# Side-chain substitutions in a minibinder for a cytochrome c domain

The starting design is a helical minibinder of 90 residues that finds no well-defined position on its target, a cytochrome c domain-containing protein from Burkholderiales. Every structure and every effect on binding described here comes from computation rather than experiment.

Target sequence: MMGWRHRLLALACAFASQSLWAQTPGAALFEAHCSACHQADGSGTVGLAPALKGAHWPTLGKDRQYLPTVLTKGLSGRIEVNGQVFVGSMPAFASQLDDAALALLAQHVRVLQNSAEGEPPYTAAELATARQTAGSPPQTRQKRQALLGLR

Starting binder sequence: LIILKIQLIIVKIKMKKIVRKIEKLNAKVKKIDAELARIGNRNKRRRRKLLKRKRKLQYRIAPYVRRYMPLFFRQMELQNQIAEVEAAMQ

Predicted structure:
């Protein structure tokens, strides 16, 4: 009789553990807000959203404020990613998500890029700084182009 | 509140249908990109042919993107309106 209840509890814990390990808070936020356009693996969607991976990211990732600026201000205009041109806009998420949630999203993007190891996780304070800094979606594009040595 | 939540569900259903169509076309683009990476510059005729097919797929995706983006912004607006109503009910 007692062994049956422990077996049911063990099965319930196993399911809960698998759910927690399968989907971190950053992955869950990315699925809810980002993956429809960028795909769960960050590979992007032609004509809709660029890949979140590529040779430009070592340069962009060195600036700890770049991802926070994209998430808080959005990005609009013409950019080229991995040889593909994108013209359009990515919305700002500052009105829908708090700084802790945005930090988890930024961190998840670095995980998708295989760049999270060897750097500190993003903090809510970094997102607060980006939120409070003046900016706009076209200015985010200007920052991106400047970081990459492009126009 | 209930009306806003129903509207949000309807918008999400429309978005999911469009995403499925975009995903099918994007899977074809991914296959083309994989082949382009495999051959590099070793076969310029095939490379040119594959780039032409990729451009045609981009044209087919464009109308779905134009329908999707207004729905995405409407979803965000509805989520904000629901949050405001729920906060006001506190």

Each mutant is compared with the parent sequence, meaning the best design up to that point. Substitutions are always in the binder, and residues of the target are identified as such.

## Mutant 1

Q: Glu23, in helix 1, has no contacts that can be assigned while the binder's position is uncertain. What does p.Glu23Asp do?

A: It is predicted to strengthen binding greatly, and this mutant becomes the parent sequence. The binder now adopts a defined pose, although Asp23 only grazes target Gln39. Aspartate keeps the negative charge on a side chain one carbon shorter, and its slight contact does not explain so large a gain.

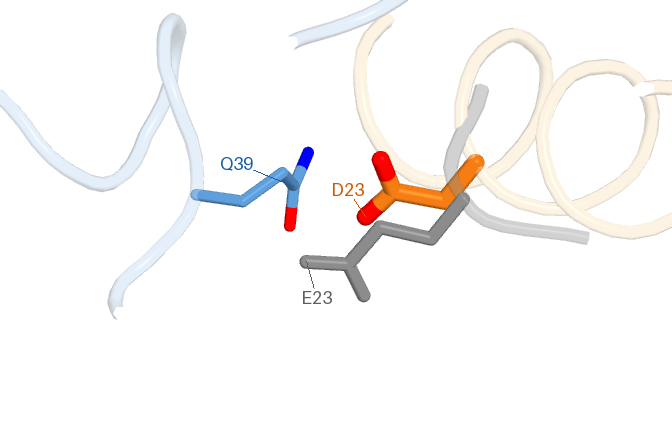
The p.Glu23Asp substitution, with the old side chain in gray, the new one in orange and target Gln39 in blue. Only one of the repeated predictions is pictured each time, with dashes for its possible hydrogen bonds; the text goes by what most predictions agree on, which may be fewer bonds.

## Mutant 2

Q: In helix 2, Tyr68 rests on target Leu48 and Gln79 hydrogen-bonds to target Gln96. What follows from p.Tyr68Ile with p.Gln79His?

A: Predicted affinity decreases sharply, so the parent sequence stays. Ile68 only brushes target Ala36 and Cys37, and His79 meets target Gln96 without a hydrogen bond. The binder shifts, losing helix 1 contacts with target Thr45 and Val46 and bringing Asp23 and Asp33 near the target's acidic Glu31 and Asp41. The missing ring, the missing bond and charge repulsion could all contribute.

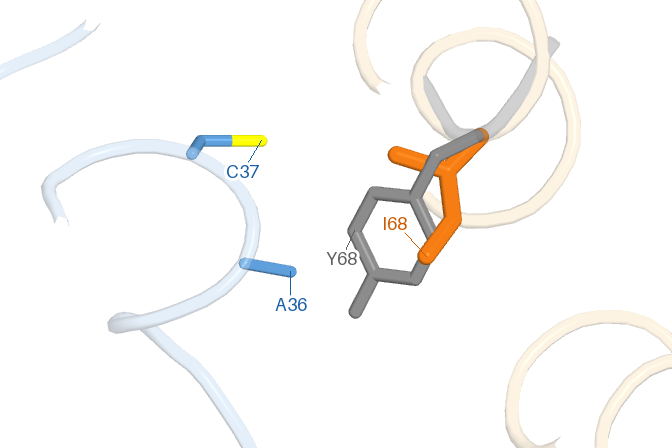
The p.Tyr68Ile substitution near target Ala36 and Cys37, with the old binder laid onto the new pose.

## Mutant 3

Q: Ile22 lightly touches target Thr45, while Met76 lies against target Pro91, Phe93 and Gln96 and hydrogen-bonds to the last through its backbone. How does p.Ile22Lys with p.Met76Phe fare?

A: This mutant is predicted to bind more tightly, and both substitutions are carried forward. Lys22 lies against target Ala36 and hydrogen-bonds to target Gln39, while Phe76 covers the same patch as methionine, here without the backbone bond. The pose shifts: Tyr59 and Val65 reach target Val46 and Cys37, respectively, as helix 1 releases target Thr45 and Val46. Lysine's nonpolar stem and polar tip seem well matched to their partners, but this mutant cannot divide the credit.

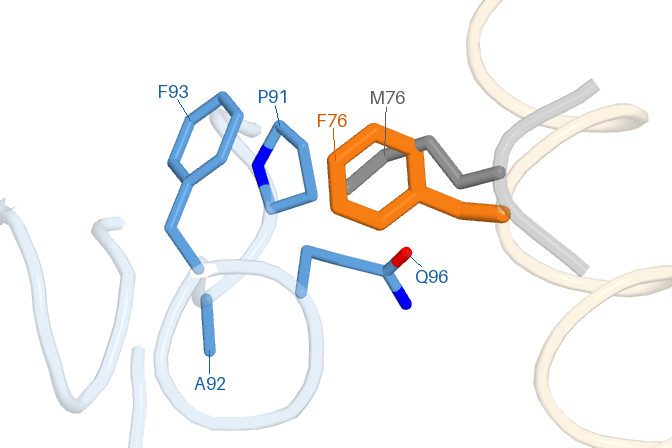
The p.Met76Phe substitution beside target Pro91, Ala92, Phe93 and Gln96.

## Mutant 4

Q: Asn26 now only skims target Gln39, as Gln79 does target Gln96. What is the effect of p.Asn26Arg with p.Gln79Asn?

A: The predicted effect is positive, and both join the parent sequence. Arg26 lies along target Gln39 and forms a salt bridge with target Asp41. Asn79 nestles against target Gln96 and hydrogen-bonds to it, while Phe73 leaves target Ser89. Arginine's reach and charge plausibly suit the acidic loop, and the shorter amide may be better placed for bonding; either or both could be responsible.

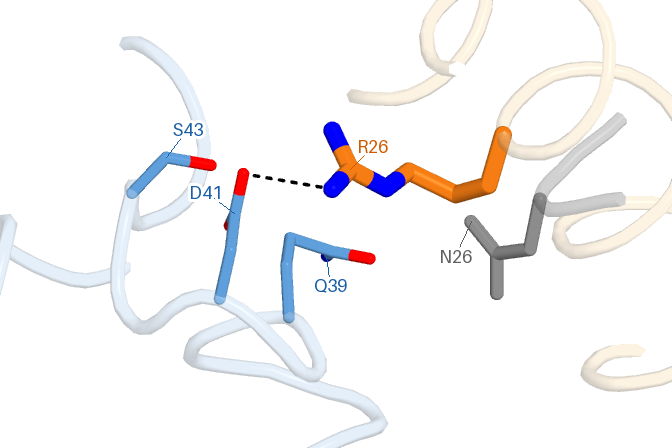
The p.Asn26Arg substitution with target Gln39, Asp41 and Ser43.

## Mutant 5

Q: Arg26 engages target Gln39 and Asp41, and Val65 sits among target Cys37, Thr45 and Leu48. What happens with p.Arg26Leu and p.Val65Thr?

A: The pair is predicted to weaken binding greatly and is dropped. Leu26 cannot form the salt bridge and hardly reaches target Gln39. Lys22 trades its earlier contacts for a hydrogen bond to the backbone of target Ala36. Thr65 keeps valine's neighbours, but burying its hydroxyl may add a cost to that of the lost charge pair.

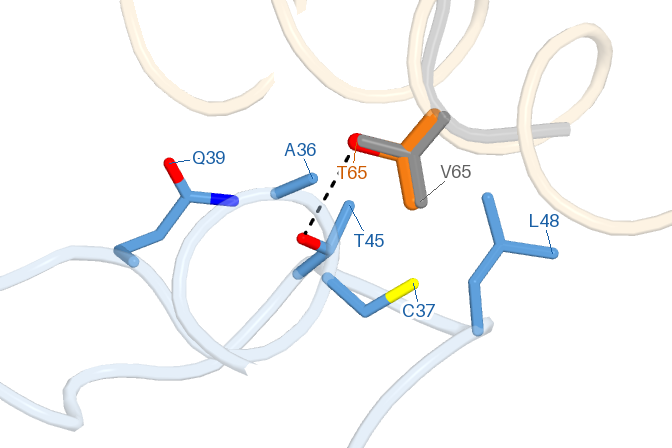
The p.Val65Thr substitution among target Ala36, Cys37, Gln39, Thr45 and Leu48.

## Mutant 6

Q: What does p.Arg26Pro do alone, replacing the arginine that contacts target Gln39 and Asp41?

A: Predicted affinity decreases, and arginine stays. Pro26 makes only faint contact with target Gln39 and no salt bridge. The lost charge pair is a likely cause, shared with the leucine mutant, although proline may also disturb helix 1 because it lacks a backbone NH.

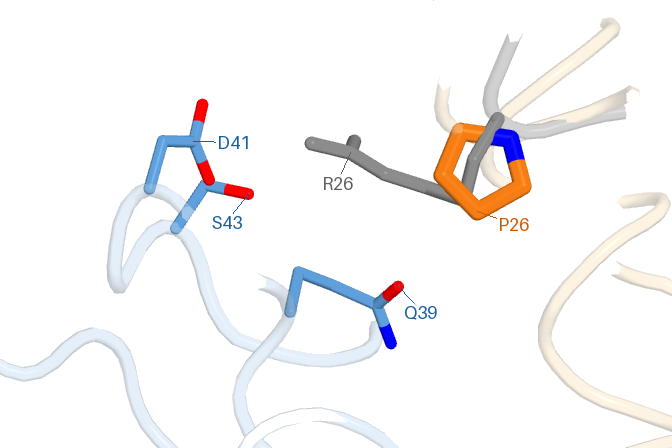
The p.Arg26Pro substitution facing target Gln39, Asp41 and Ser43.

## Mutant 7

Q: Lys22 touches target Ala36 and bonds to target Gln39, while Arg66 leans on target Leu48. How does p.Lys22Glu with p.Arg66Trp compare?

A: This mutant is predicted to bind more weakly and is set aside. Trp66 still meets target Leu48, but Glu22 finds no lasting partner. Arg26 leaves target Gln39 and Asp41 for the backbone of target Ala36. A new salt bridge from Lys54 to target Asp41 and a hydrogen bond from Gln58 to target Ser43 do not compensate. Negative charge may suit this acidic region poorly, though tryptophan could share the blame.

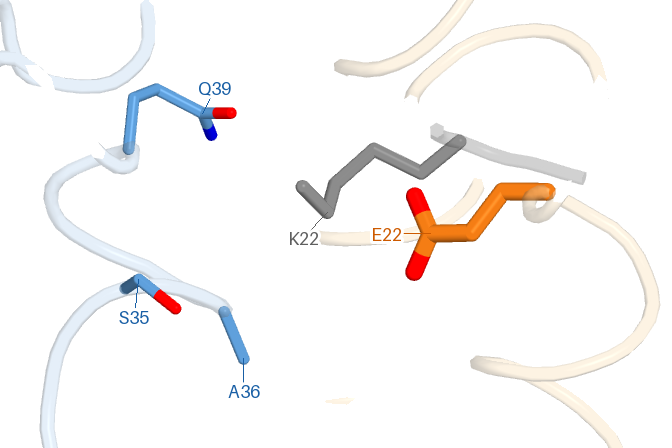
The p.Lys22Glu substitution near target Ser35, Ala36 and Gln39.

## Mutant 8

Q: Tyr59 rests against target Val46, and Asn79 hydrogen-bonds to target Gln96. What comes of p.Tyr59Arg with p.Asn79Tyr?

A: The predicted effect is negative, leaving the parent sequence unchanged. Arg59 has no consistent contact, and Tyr79 touches target Gln96 without bonding to it. Lys22 and Arg26 both lose target Gln39, and Arg26 switches its salt bridge from target Asp41 to target Glu31. These losses appear to outweigh new contacts from Lys54 to target Asp41 and from Phe73 to target Ser89.

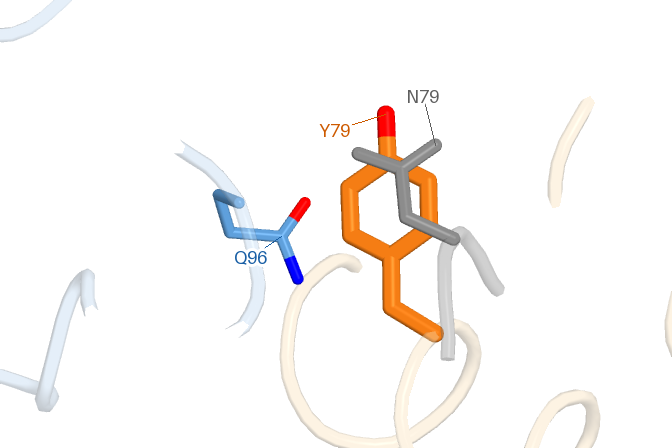
The p.Asn79Tyr substitution beside target Gln96.

## Mutant 9

Q: Val65 fits against target Cys37, Thr45 and Leu48. What does p.Val65Asn do?

A: It is predicted to weaken binding greatly, so valine is retained. The binder no longer has a reliable pose from which to read contacts. Asparagine is close to valine in size, but its amide needs hydrogen-bond partners that this largely nonpolar patch probably cannot supply. The threonine in mutant 5 is consistent with that reading.

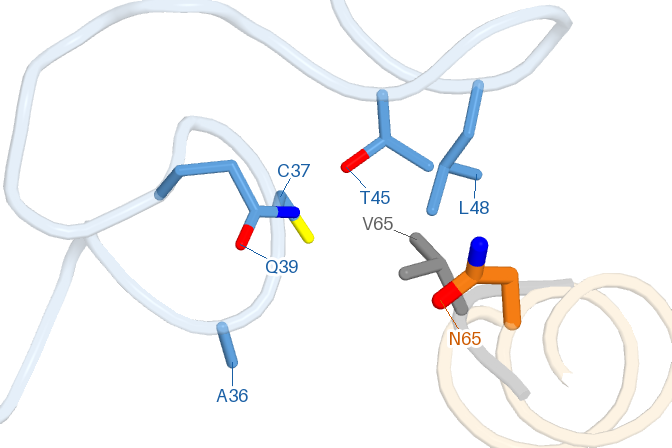
The p.Val65Asn substitution with target Ala36, Cys37, Gln39, Thr45 and Leu48.

## Mutant 10

Q: Met69 contacts target Leu48, and Phe76 covers target Pro91, Phe93 and Gln96. What results from p.Met69His with p.Phe76Gln?

A: Predicted affinity decreases steeply, and neither is kept. His69 and Gln76 hydrogen-bond to the target backbone at Ser89 and Ala92, respectively, and Gln76 still touches target Gln96. However, their nonpolar contacts disappear, Asn80 loses its hydrogen bonds to target Ser95 and Gln96, and Asp23 approaches target Glu31. New hydrogen bonds, which must compete with water, probably cannot repay these losses.

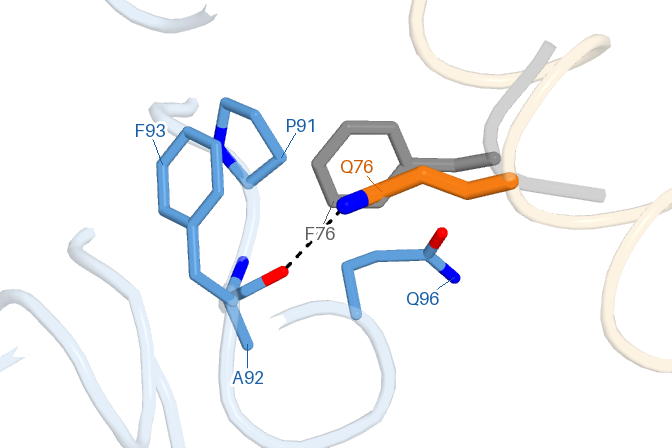
The p.Phe76Gln substitution beside target Pro91, Ala92, Phe93 and Gln96.

## Mutant 11

Q: Val19 just reaches target Ala36, and Val65 contacts target Cys37, Thr45 and Leu48. How does p.Val19Glu with p.Val65Leu fare?

A: The mutant is predicted to bind far more weakly and is discarded. Glu19 makes no stable contact, and Leu65 exchanges target Cys37 for target Ala36. Lys22 loses target Ala36 and Gln39, and the Arg26 salt bridge breaks. The larger leucine may crowd the site, or the added negative charge may displace helix 1; the two effects cannot be separated here.

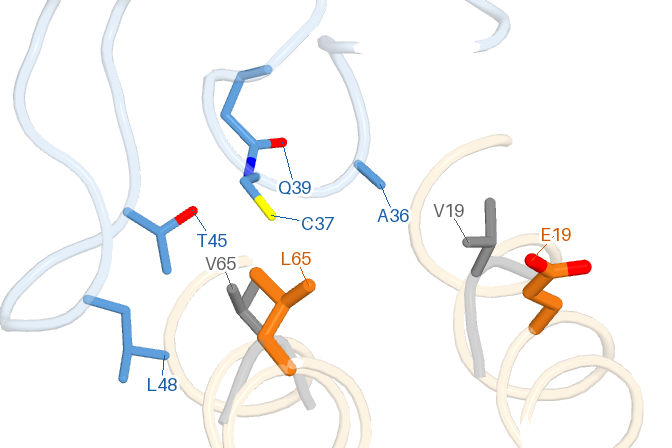
The p.Val65Leu and p.Val19Glu substitutions with target Ala36, Cys37, Gln39, Thr45 and Leu48.

## Mutant 12

Q: Arg66 lies on target Leu48, and Asn79 bonds to target Gln96. What is the effect of p.Arg66Gln with p.Asn79Lys?

A: Together they are predicted to weaken binding, so the parent sequence stands. Gln66 only grazes target Leu48, Lys79 touches target Gln96 without a hydrogen bond, and Asp23 nears the like-charged target Glu31. Histidine, tyrosine and lysine at position 79 all miss that bond, suggesting that an amide fits best, though each comes with a second substitution.

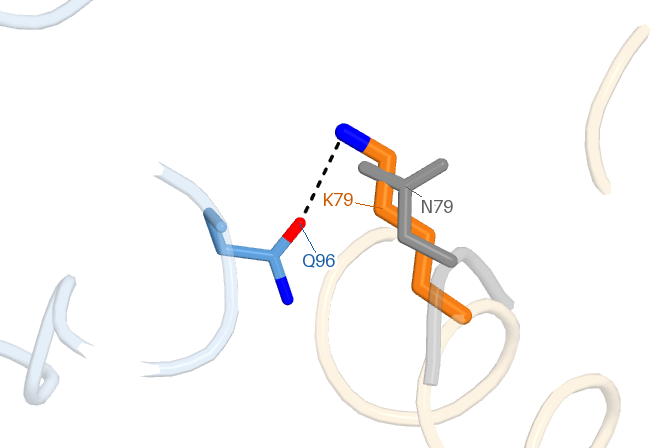
The p.Asn79Lys substitution next to target Gln96.

## Mutant 13

Q: Phe72 presses against target Pro91 and Phe93, and Phe73 also meets target Pro91. What happens with p.Phe72Leu and p.Phe73Gln?

A: Predicted affinity increases, and both enter the parent sequence. Leu72 only brushes target Pro91, Gln73 has no persistent partner, and Asp23 sits close to target Glu31. The contacts do not explain the gain, but the two rings appear dispensable.

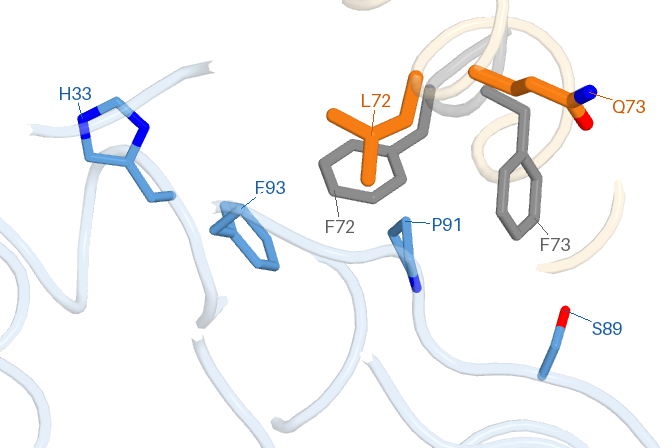
The p.Phe72Leu and p.Phe73Gln substitutions near target His33, Ser89, Pro91 and Phe93.

## Mutant 14

Q: Phe76 covers target Pro91, Phe93 and Gln96, and in this parent sequence its backbone hydrogen-bonds to that glutamine. What does the reversal p.Phe76Met do?

A: Predicted affinity is essentially unchanged, and phenylalanine stays. Met76 makes the same contacts, so either large hydrophobic side chain seems to serve. This hints that Lys22 drives the gain in mutant 3, although the surrounding sequence differs.

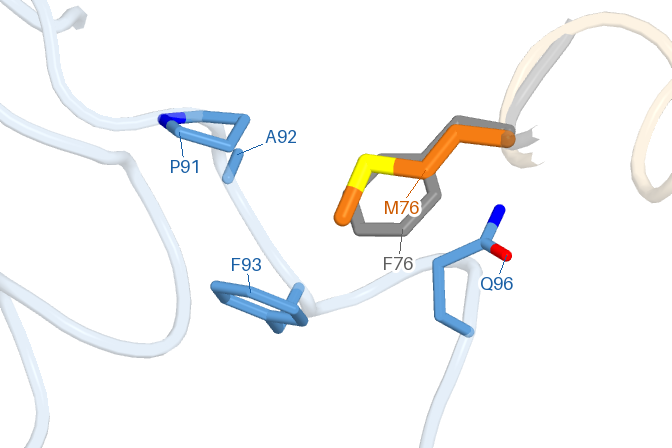
The p.Phe76Met substitution with target Pro91, Ala92, Phe93 and Gln96.

## Mutant 15

Q: Ala62 lightly touches target Thr45, Val46 and Leu48, and Arg66 rests on that same leucine. What follows from p.Ala62Tyr with p.Arg66Tyr?

A: The predicted effect is strongly negative, and neither is adopted. Both tyrosines contact target Leu48, Tyr62 also meets target Gly47, and Arg26 gains a hydrogen bond to target Ser43. Asp33 moves away from target Asp41, but Tyr59 loses target Val46. Two bulky rings may prop the helix away from its preferred fit on this loop, though the contacts alone hardly account for so large a drop.

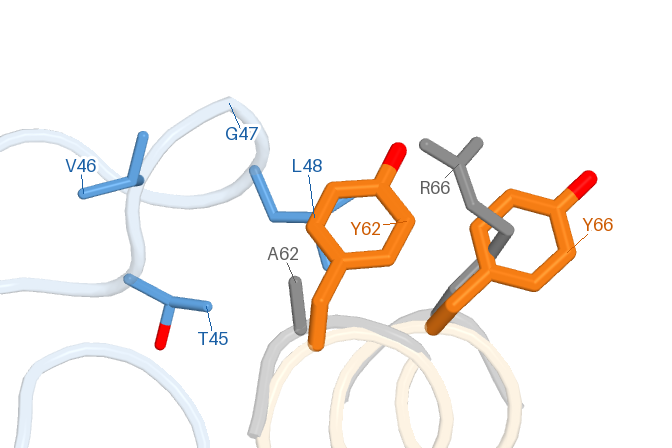
The p.Ala62Tyr and p.Arg66Tyr substitutions along target Thr45, Val46, Gly47 and Leu48.

## The best design and what the target favors

Mutant 13 is the best design of the series, with mutant 14 about level. It carries p.Ile22Lys, p.Glu23Asp, p.Asn26Arg, p.Phe72Leu, p.Phe73Gln, p.Met76Phe and p.Gln79Asn. Its interface is modelled with confidence, and it is predicted to bind far more tightly than the starting design.

Final binder sequence: LIILKIQLIIVKIKMKKIVRKKDKLRAKVKKIDAELARIGNRNKRRRRKLLKRKRKLQYRIAPYVRRYMPLLQRQFELNNQIAEVEAAMQ

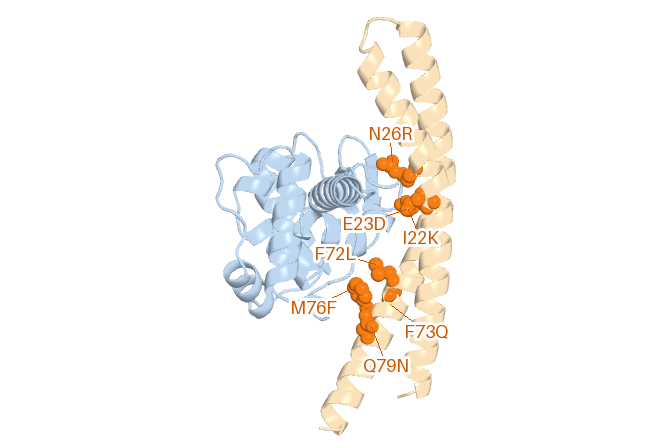
The final complex, with the target in pale blue, the binder in pale orange and side chains that differ from the start as orange spheres.

The predictions favor a binder whose helix 2 covers two largely nonpolar patches. At the first, a compact hydrophobic Val65 fits against target Cys37, Thr45 and Leu48, supported by Tyr59 on target Val46, Arg66 and Met69 on target Leu48, and Tyr68 on target Ala36 and Cys37. At the second, phenylalanine or methionine at position 76 covers target Pro91 and Phe93, while positions 72 and 73 need no aromatic rings.

Around these patches, the predictions favor long, positive side chains on helix 1, with Lys22 reaching target Gln39 and Arg26 pairing with target Asp41. Short amides suit positions 79 and 80, where both bond to target Gln96 and Asn80 also bonds to target Ser95. Aspartate is preferred to glutamate at position 23 for reasons that remain unclear, since it sits near a target acid, as Asp33 also does.

The clearest things to avoid, each predicted to weaken binding on its own, are asparagine at position 65 and proline at 26. With less certainty, because the substitutions come in pairs, the predictions also disfavor acids at 19 and 22, threonine or leucine at 65, polar replacements at 69 and 76, bulky rings at 62 and 66, and loss of the tyrosines at 59 and 68 or the amide at 79.